Client: My target is an RNA-binding protein, possibly just one domain, from an unclassified Candidatus Omnitrophota bacterium.

Target sequence: MKKKATPISEVLKSVFTELENRKLSSQEEIEGLWKSLVGEAGFKHSRPKSLKKNVLTVSVDSSTWMQELAMRKRQLLKGLKRDLGKDRISEIQFRIGEF

Starting nanobody: QVQLVESGGGLVQAGGSLRLSCGASGTTISSYFMGWYRQASGKQRELVASIGRSGTIFYADSVKGRFTISRDNAKNTVYLQMNSLKPEDTAVYYCKASNFGRRDNTPYWGQGTQVTVSS

This is the structural model for those sequences.
């Protein structure tokens, strides 16, 4: 019986899956922490999208929820600093967007 | 060198319980965001539970109410108590230590421990 060659598309998918596993660990952790801080209702209406240059960008699906979360911004930032480290995050920016 | 070693996996019947332990050496876990991940055969690795440096806890919806994460900084160990286990909980479970530091944010992973839940 001849040994089957693995298609290059399957090899590339496997490499992307491993790279994705490494990336997902940081994103999922930030999302989990965010959910714990904002609660179930807040998590239905907001999602962290990026953490670049110590700024967490959070997409929010409505202006009502943006106002709600912005009123809690200082409290939310304090919680993020406690669990991630104060050197990792200095600010939260909210923007309207899909997620 | 920092090493994480998971233990406590095994074969258990549905409805049963297991307690996973993640012991750390070469560092103290008090400075780390700790997490438990799992990867079922053919699936992507997923976050199961995490516990922050200050004790803020997150659970994936699929395990909420059944699993409990805890840390004991004095024993340098993180635990995952798994109750009411289901066949879909079958996976390799990995411990992860995340250092979100500005200069060195390389995470550490354990080698994993197999959990198999039979019906």
């Amino acid at each position: 019986m001849k040994k089957k060659a693995t298609p290059i598309s399957e090899v590339l998918k496997s490499v992307f899956t491993e790279l994705e596993n490494r990336k997902l660990s940081s994103q999922e952790e930030i999302e989990g922490l965010w959910k714990s801080l904002v609660g179930e209702a807040g998590f239905k209406h907001s999602r962290p999208k990026s953490l670049k240059k110590n700024v967490l960008t959070v997409s929010v699906d409505s202006s009502t929820w943006m106002q709600e979360l912005a009123m809690r911004k200082r409290q939310l930032l304090k919680g993020l600093k406690r669990d991630l480290g104060k050197d990792r995050i200095s600010e939260i920016q909210f923007r309207i967007g899909e997620f | 060198q920092v090493q994480l070693v998971e233990s406590g996996g095994g074969l258990v019947q549905a409805g049963g319980s297991l307690r996973l332990s993640c012991g750390a050496s070469g560092t103290t876990i008090s400075s780390y965001f700790m997490g438990w991940y799992r990867q079922a055969s053919g699936k992507q690795r997923e976050l199961v539970a995490s516990i922050g440096r200050s004790g803020t806890i997150f659970y994936a919806d699929s395990v909420k109410g059944r699993f409990t994460i805890s840390r004991d900084n004095a024993k340098n160990t993180v635990y995952l108590q798994m109750n009411s286990l289901k066949p879909e909980d079958t996976a390799v479970y990995y411990c992860k230590a995340s250092n979100f530091g500005r200069r060195d944010n390389t995470p550490y992973w354990g080698q994993g421990t197999q959990v198999t839940v039979s019906s």

How do they sit together?

Consultant: All structures and binding effects here come from a prediction model, not from laboratory tests. Numbering is sequential along each chain, rather than an antibody scheme.

The nanobody lies against a mostly helical surface. Its Phe33, Tyr37, Lys96 and Ser98 surround target Glu29. Its CDR2 loop hydrogen-bonds to target Ser36 and Asp83, while Phe100 in CDR3 rests on target Leu84 and Arg88. Framework Asp61 and Lys64 form salt bridges with target Lys35 and Glu40.

Client: What do the binder swaps F33I, G52M, S54N and I57L do in the first round?

Consultant: They rank far worse than the start, our baseline. No reliable pose emerges, so blame is hard to assign. Losing Ser54's short hydroxyl side chain, suited to bonding with target Asp83, is one possibility.

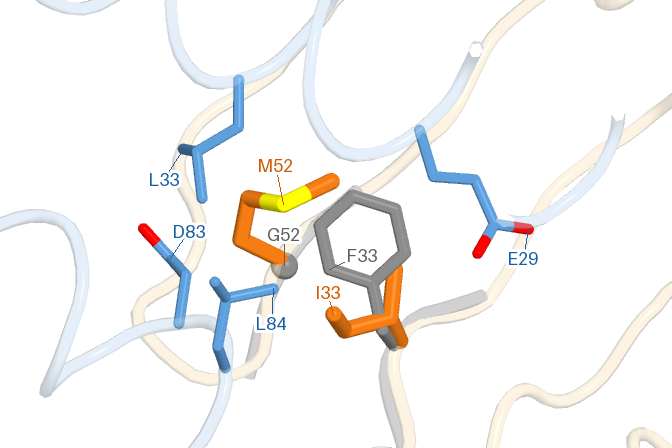
F33I and G52M near target Glu29, Leu33, Asp83 and Leu84, with old side chains gray, new ones orange and target residues blue. Dashes in these pictures mark polar contacts in a single prediction; the text follows the consensus of the predictions, so the two can differ.

Client: How about R53S, S54P, G55L and F100A?

Consultant: A large predicted loss, with the binder's placement uncertain. Proline constrains the CDR2 backbone that meets target Asp83, and alanine removes the ring against target Leu84. Either could matter.

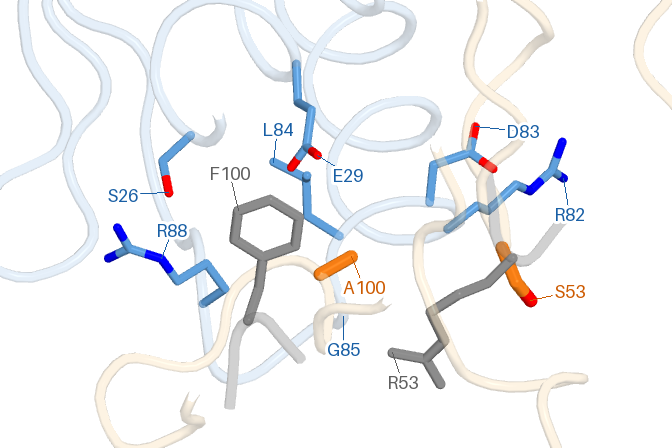
F100A and R53S with target Arg82, Asp83, Leu84 and Arg88.

Client: And G52W, T56L, K96R and S98Q?

Consultant: That ranks better and becomes the baseline, with a shifted pose. Gly52 only grazed target Asp83, whereas Trp52 spans target Glu29, Leu33, Asp83 and Leu84. Its broad ring plausibly covers exposed hydrophobic surface, though no swap is isolated.

Leu56 leaves target Leu33 and Asp83 for Ser36 and Leu37. Arg96 preserves the salt bridge to target Glu29, while Gln98 gives up serine's hydrogen bond there.

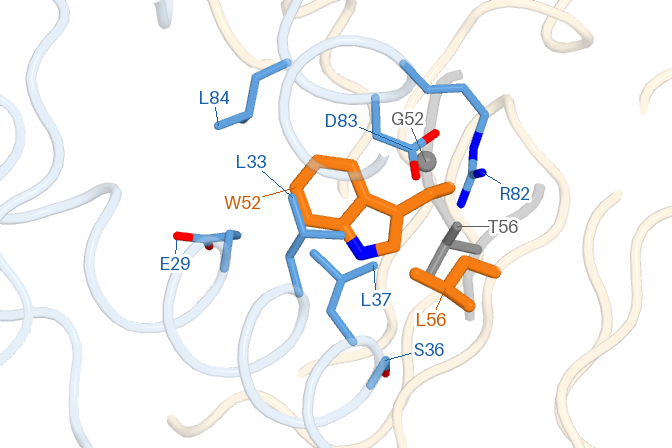
T56L and G52W with target Glu29, Leu33, Ser36, Leu37, Asp83 and Leu84.

Client: What happens with F33Y, S54T, F58S and G101E?

Consultant: The set is far inferior by the score and finds no dependable pose. Serine cannot reproduce Phe58's cover over target Gly32 and Lys35, and a branched Thr54 might crowd target Asp83, but both explanations are guesses.

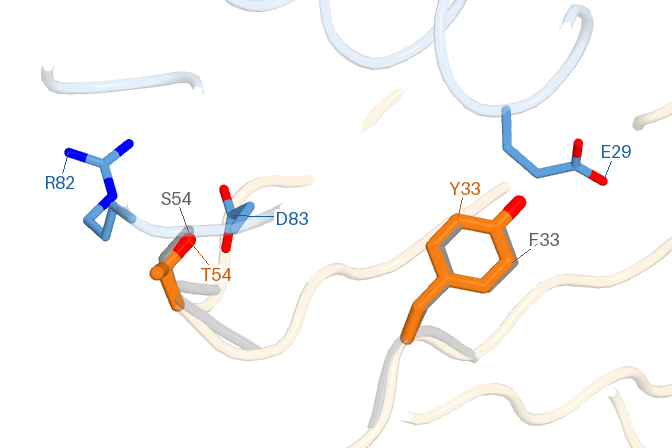
S54T and F33Y with target Glu29, Arg82 and Asp83.

Client: Suppose we take R53S, S54V, L56F and F100L.

Consultant: They are predicted to be strongly deleterious, leaving the docking unresolved. Valine lacks the hydroxyl of Ser54, and Arg53's hydrogen bond to the backbone of target Arg82 is also at risk.

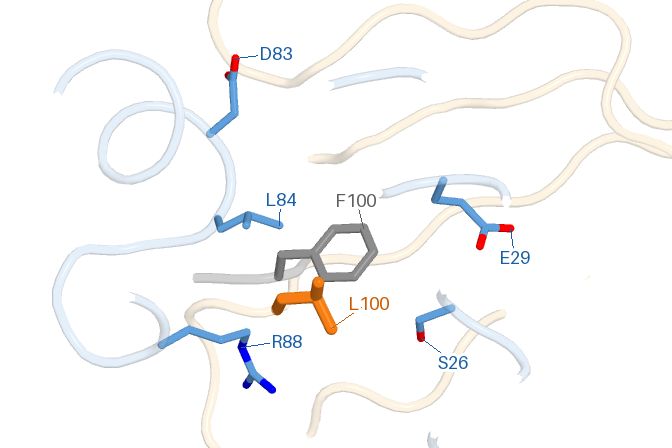
F100L with target Ser26, Glu29, Leu84 and Arg88.

Client: Where do W52A, L56I, F58Y and F100W land?

Consultant: They rank far worse, without a trustworthy pose. Shrinking Trp52 removes the ring across target Leu33 and Leu84, a reasonable suspect among these swaps.

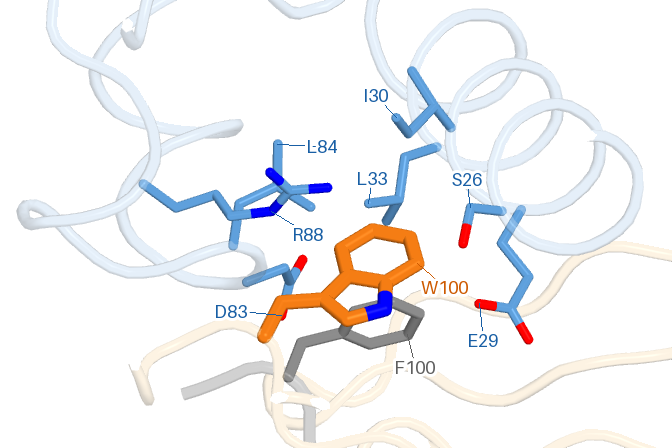
F100W with target Glu29, Ile30, Leu84 and Arg88.

Client: What about L56T with D104G?

Consultant: A predicted gain, and both are carried forward. The restored Thr56 leaves target Ser36 and Leu37, regaining contact with Leu33 and the hydrogen bond to Asp83. Threonine's methyl and hydroxyl suit that mixed surface.

Position 104 makes no lasting target contact either way, though glycine could alter CDR3's shape. Binder Arg103 now approaches the likewise positive target Arg88.

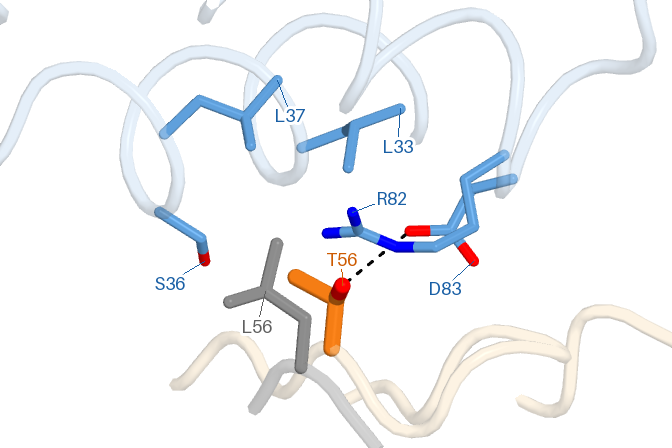
L56T with target Leu33, Ser36, Leu37 and Asp83.

Client: How do W52A and R96K fare?

Consultant: Far worse by the score, with no settled pose. Lysine keeps the charge and reached target Glu29 in the starting design, so I suspect the missing tryptophan more.

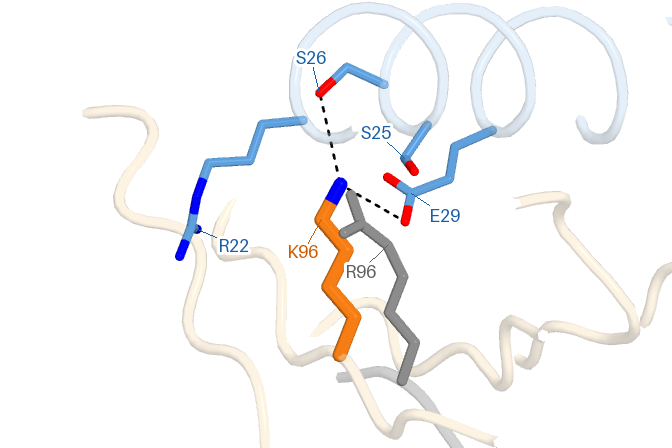
R96K with target Ser25, Ser26 and Glu29.

Client: And F33Y together with N105D?

Consultant: The pair is predicted to be beneficial and becomes the baseline. Tyr33 lies against target Glu29 as phenylalanine did, and position 105 has no stable target contact before or after. Binder Leu47 and Arg96 actually lose packing against that glutamate, so the contacts don't explain the gain.

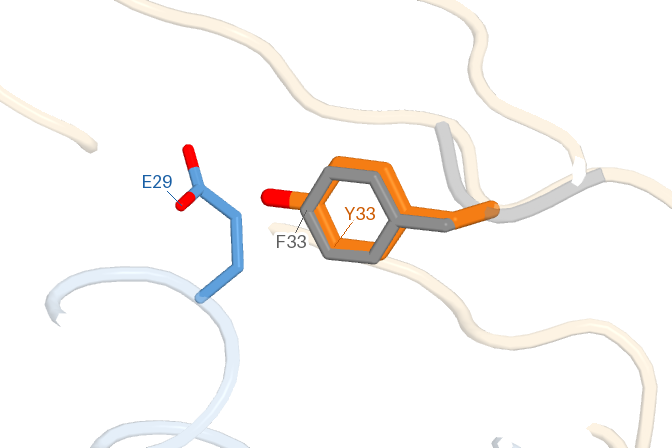
F33Y beside target Glu29.

Client: What comes of G55S and R102W?

Consultant: A large predicted loss, and no credible pose. Gly55 only brushed target Asp83, and Arg102 target Arg88. Perhaps the CDR2 turn needs glycine's flexibility, or tryptophan redirects CDR3.

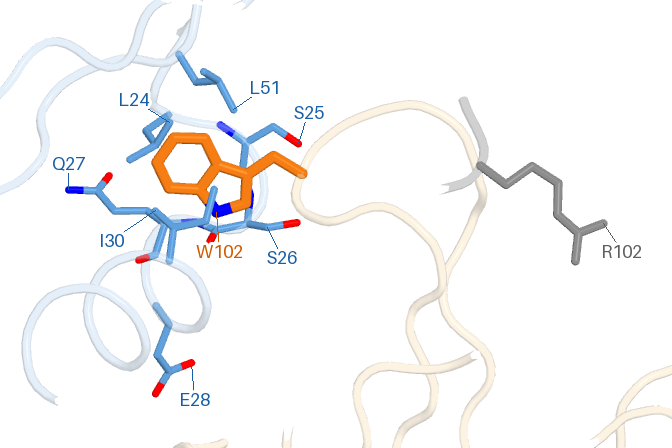
R102W with target Leu24, Ser26, Gln27 and Ile30.

Client: How does a round with F58L, F100M, G101E and R103S go?

Consultant: It ranks worse. Leu58 keeps target Gly32 but loses Lys35, and Met100 loses target Leu84. Glu101 adds a backbone hydrogen bond to that leucine but brings negative charge near target Asp87. Ser103 removes the like-charge pairing with target Arg88.

Binder Asp61's salt bridge and Ile57's bond to target Ser36 also disappear, so the losses seem to outweigh the additions.

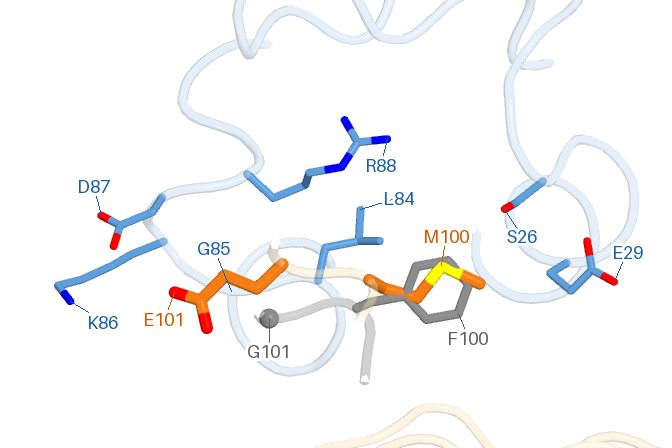
F100M and G101E with target Glu29, Leu84, Gly85, Asp87 and Arg88.

Client: What about Y33W and G55S?

Consultant: They are predicted to be strongly deleterious, and the binder cannot be placed reliably. Tryptophan may be too bulky beside target Glu29. However, both rounds containing G55S lose the pose, which casts suspicion on replacing that glycine.

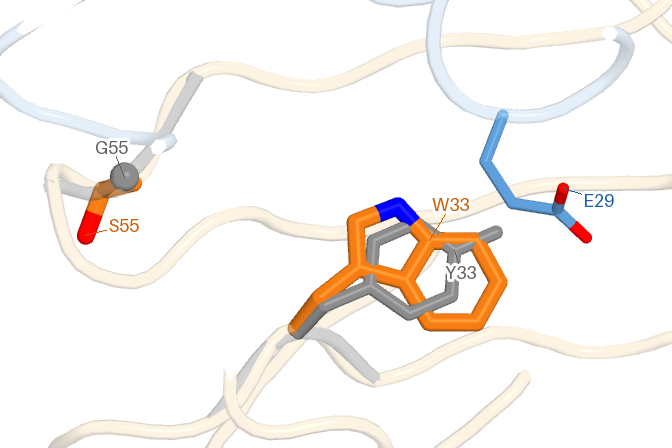
Y33W and G55S, with target Glu29.

Client: And Y33L with F58L?

Consultant: That is inferior by the score, and the pose moves. The binder's Leu33 still meets target Glu29, while Leu58 keeps target Gly32 and trades Lys35 for Glu28. The framework gains contacts, including a salt bridge from Arg45 to target Glu18, but Thr56 loses target Leu33 and Asp83. The rings may help keep CDR2 seated.

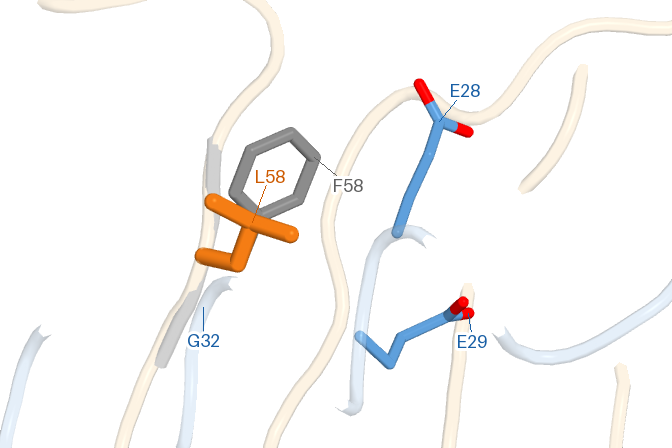
F58L with target Glu28, Glu29 and Gly32.

Client: What do F100W and R102S give?

Consultant: A predicted loss. Trp100 retains phenylalanine's contacts, adds packing on target Ile30 and Arg88, and hydrogen-bonds to target Glu29. Ser102 skims target Arg88, as arginine did. The richer contacts leave the drop unexplained.

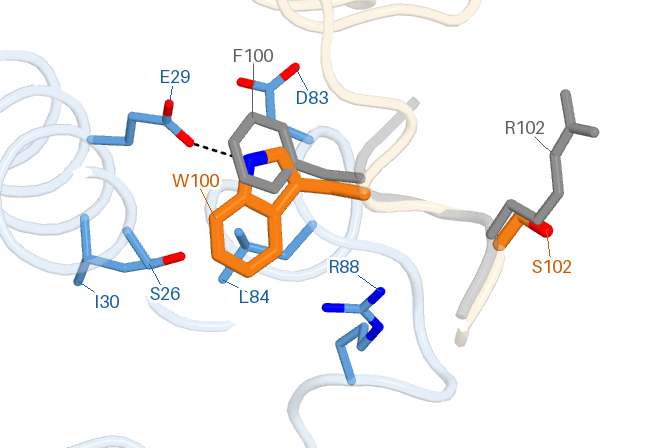
F100W and R102S with target Glu29, Ile30, Leu84 and Arg88.

Client: How about Y33F and W52F?

Consultant: They rank far worse. Phe52 keeps target Leu33 and Asp83 but no longer reaches Glu29 or Leu84. Binder Phe33 leaves target Glu29 for Asp83 and Leu84, perhaps filling the vacated space. A smaller ring seems unable to span tryptophan's site.

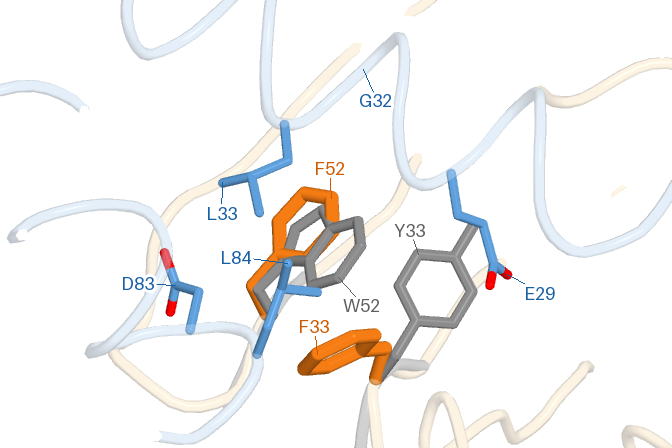
W52F and Y33F with target Glu29, Leu33, Asp83 and Leu84.

Client: What if we use W52G and F58W?

Consultant: A large predicted loss, with the pose in doubt. Glycine uncovers the patch around target Leu33 and Leu84, and Trp58 may be oversized against target Gly32. The start has a pose with Gly52, so glycine alone may not explain it.

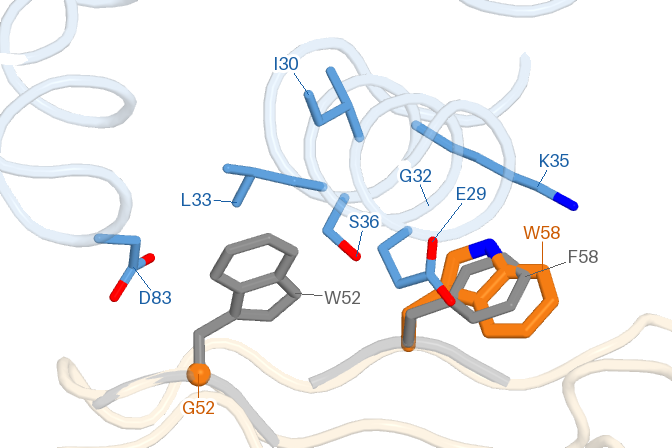
F58W and W52G with target Gly32, Leu33, Lys35 and Asp83.

Client: And F58V with F100L?

Consultant: The pair is far inferior by the score. Val58 holds target Gly32 but not Lys35. Leu100 touches and hydrogen-bonds to target Arg88, but loses Ser26, Glu29 and Leu84. Binder Thr56 and Ile57 also lose contacts along the target helix. Smaller aliphatic side chains apparently cannot replace these flat rings.

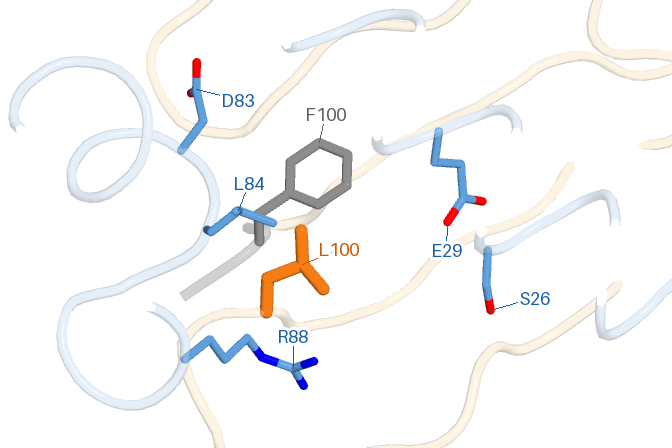
F100L with target Ser26, Glu29, Leu84 and Arg88.

Client: Which design is best overall?

Consultant: The baseline from round nine, carrying F33Y, G52W, K96R, S98Q, D104G and N105D. It ranks far better than the start, and its predicted interface is confident.

Final sequence: QVQLVESGGGLVQAGGSLRLSCGASGTTISSYYMGWYRQASGKQRELVASIWRSGTIFYADSVKGRFTISRDNAKNTVYLQMNSLKPEDTAVYYCRAQNFGRRGDTPYWGQGTQVTVSS

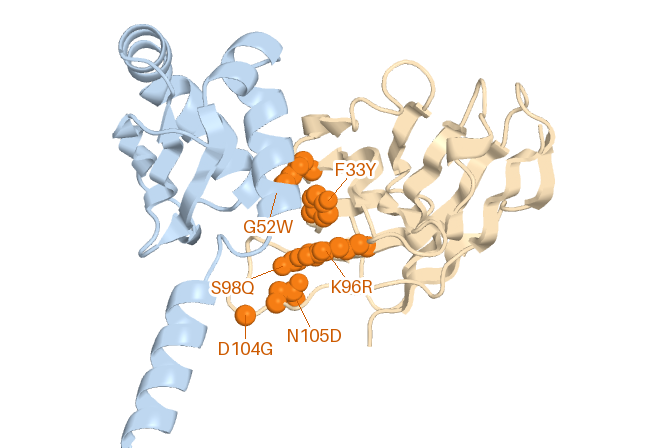
The final complex, with the target pale blue, the binder pale orange and side chains that differ from the start as orange spheres.

Client: So what does this target want?

Consultant: Every round combines swaps, so individual preferences are inferences. The predictions favor tryptophan at binder position 52, covering target Leu33 and Leu84 between Glu29 and Asp83. They favor phenylalanine at 58, over target Gly32 and Lys35, and at 100, against target Ser26, Glu29 and Leu84.

Target Glu29 suits an aromatic neighbor in Tyr33, a hydrogen bond from Tyr37 and a positive partner in Arg96. Target Asp83 suits the small hydroxyl side chains of Ser54 and Thr56, with Gly55 between them. The framework's Asp61 and Lys64 supply complementary charges to target Lys35 and Glu40.

The predictions argue against shrinking Trp52, replacing Ser54 or Gly55, or exchanging either phenylalanine, even for a larger ring that adds contacts.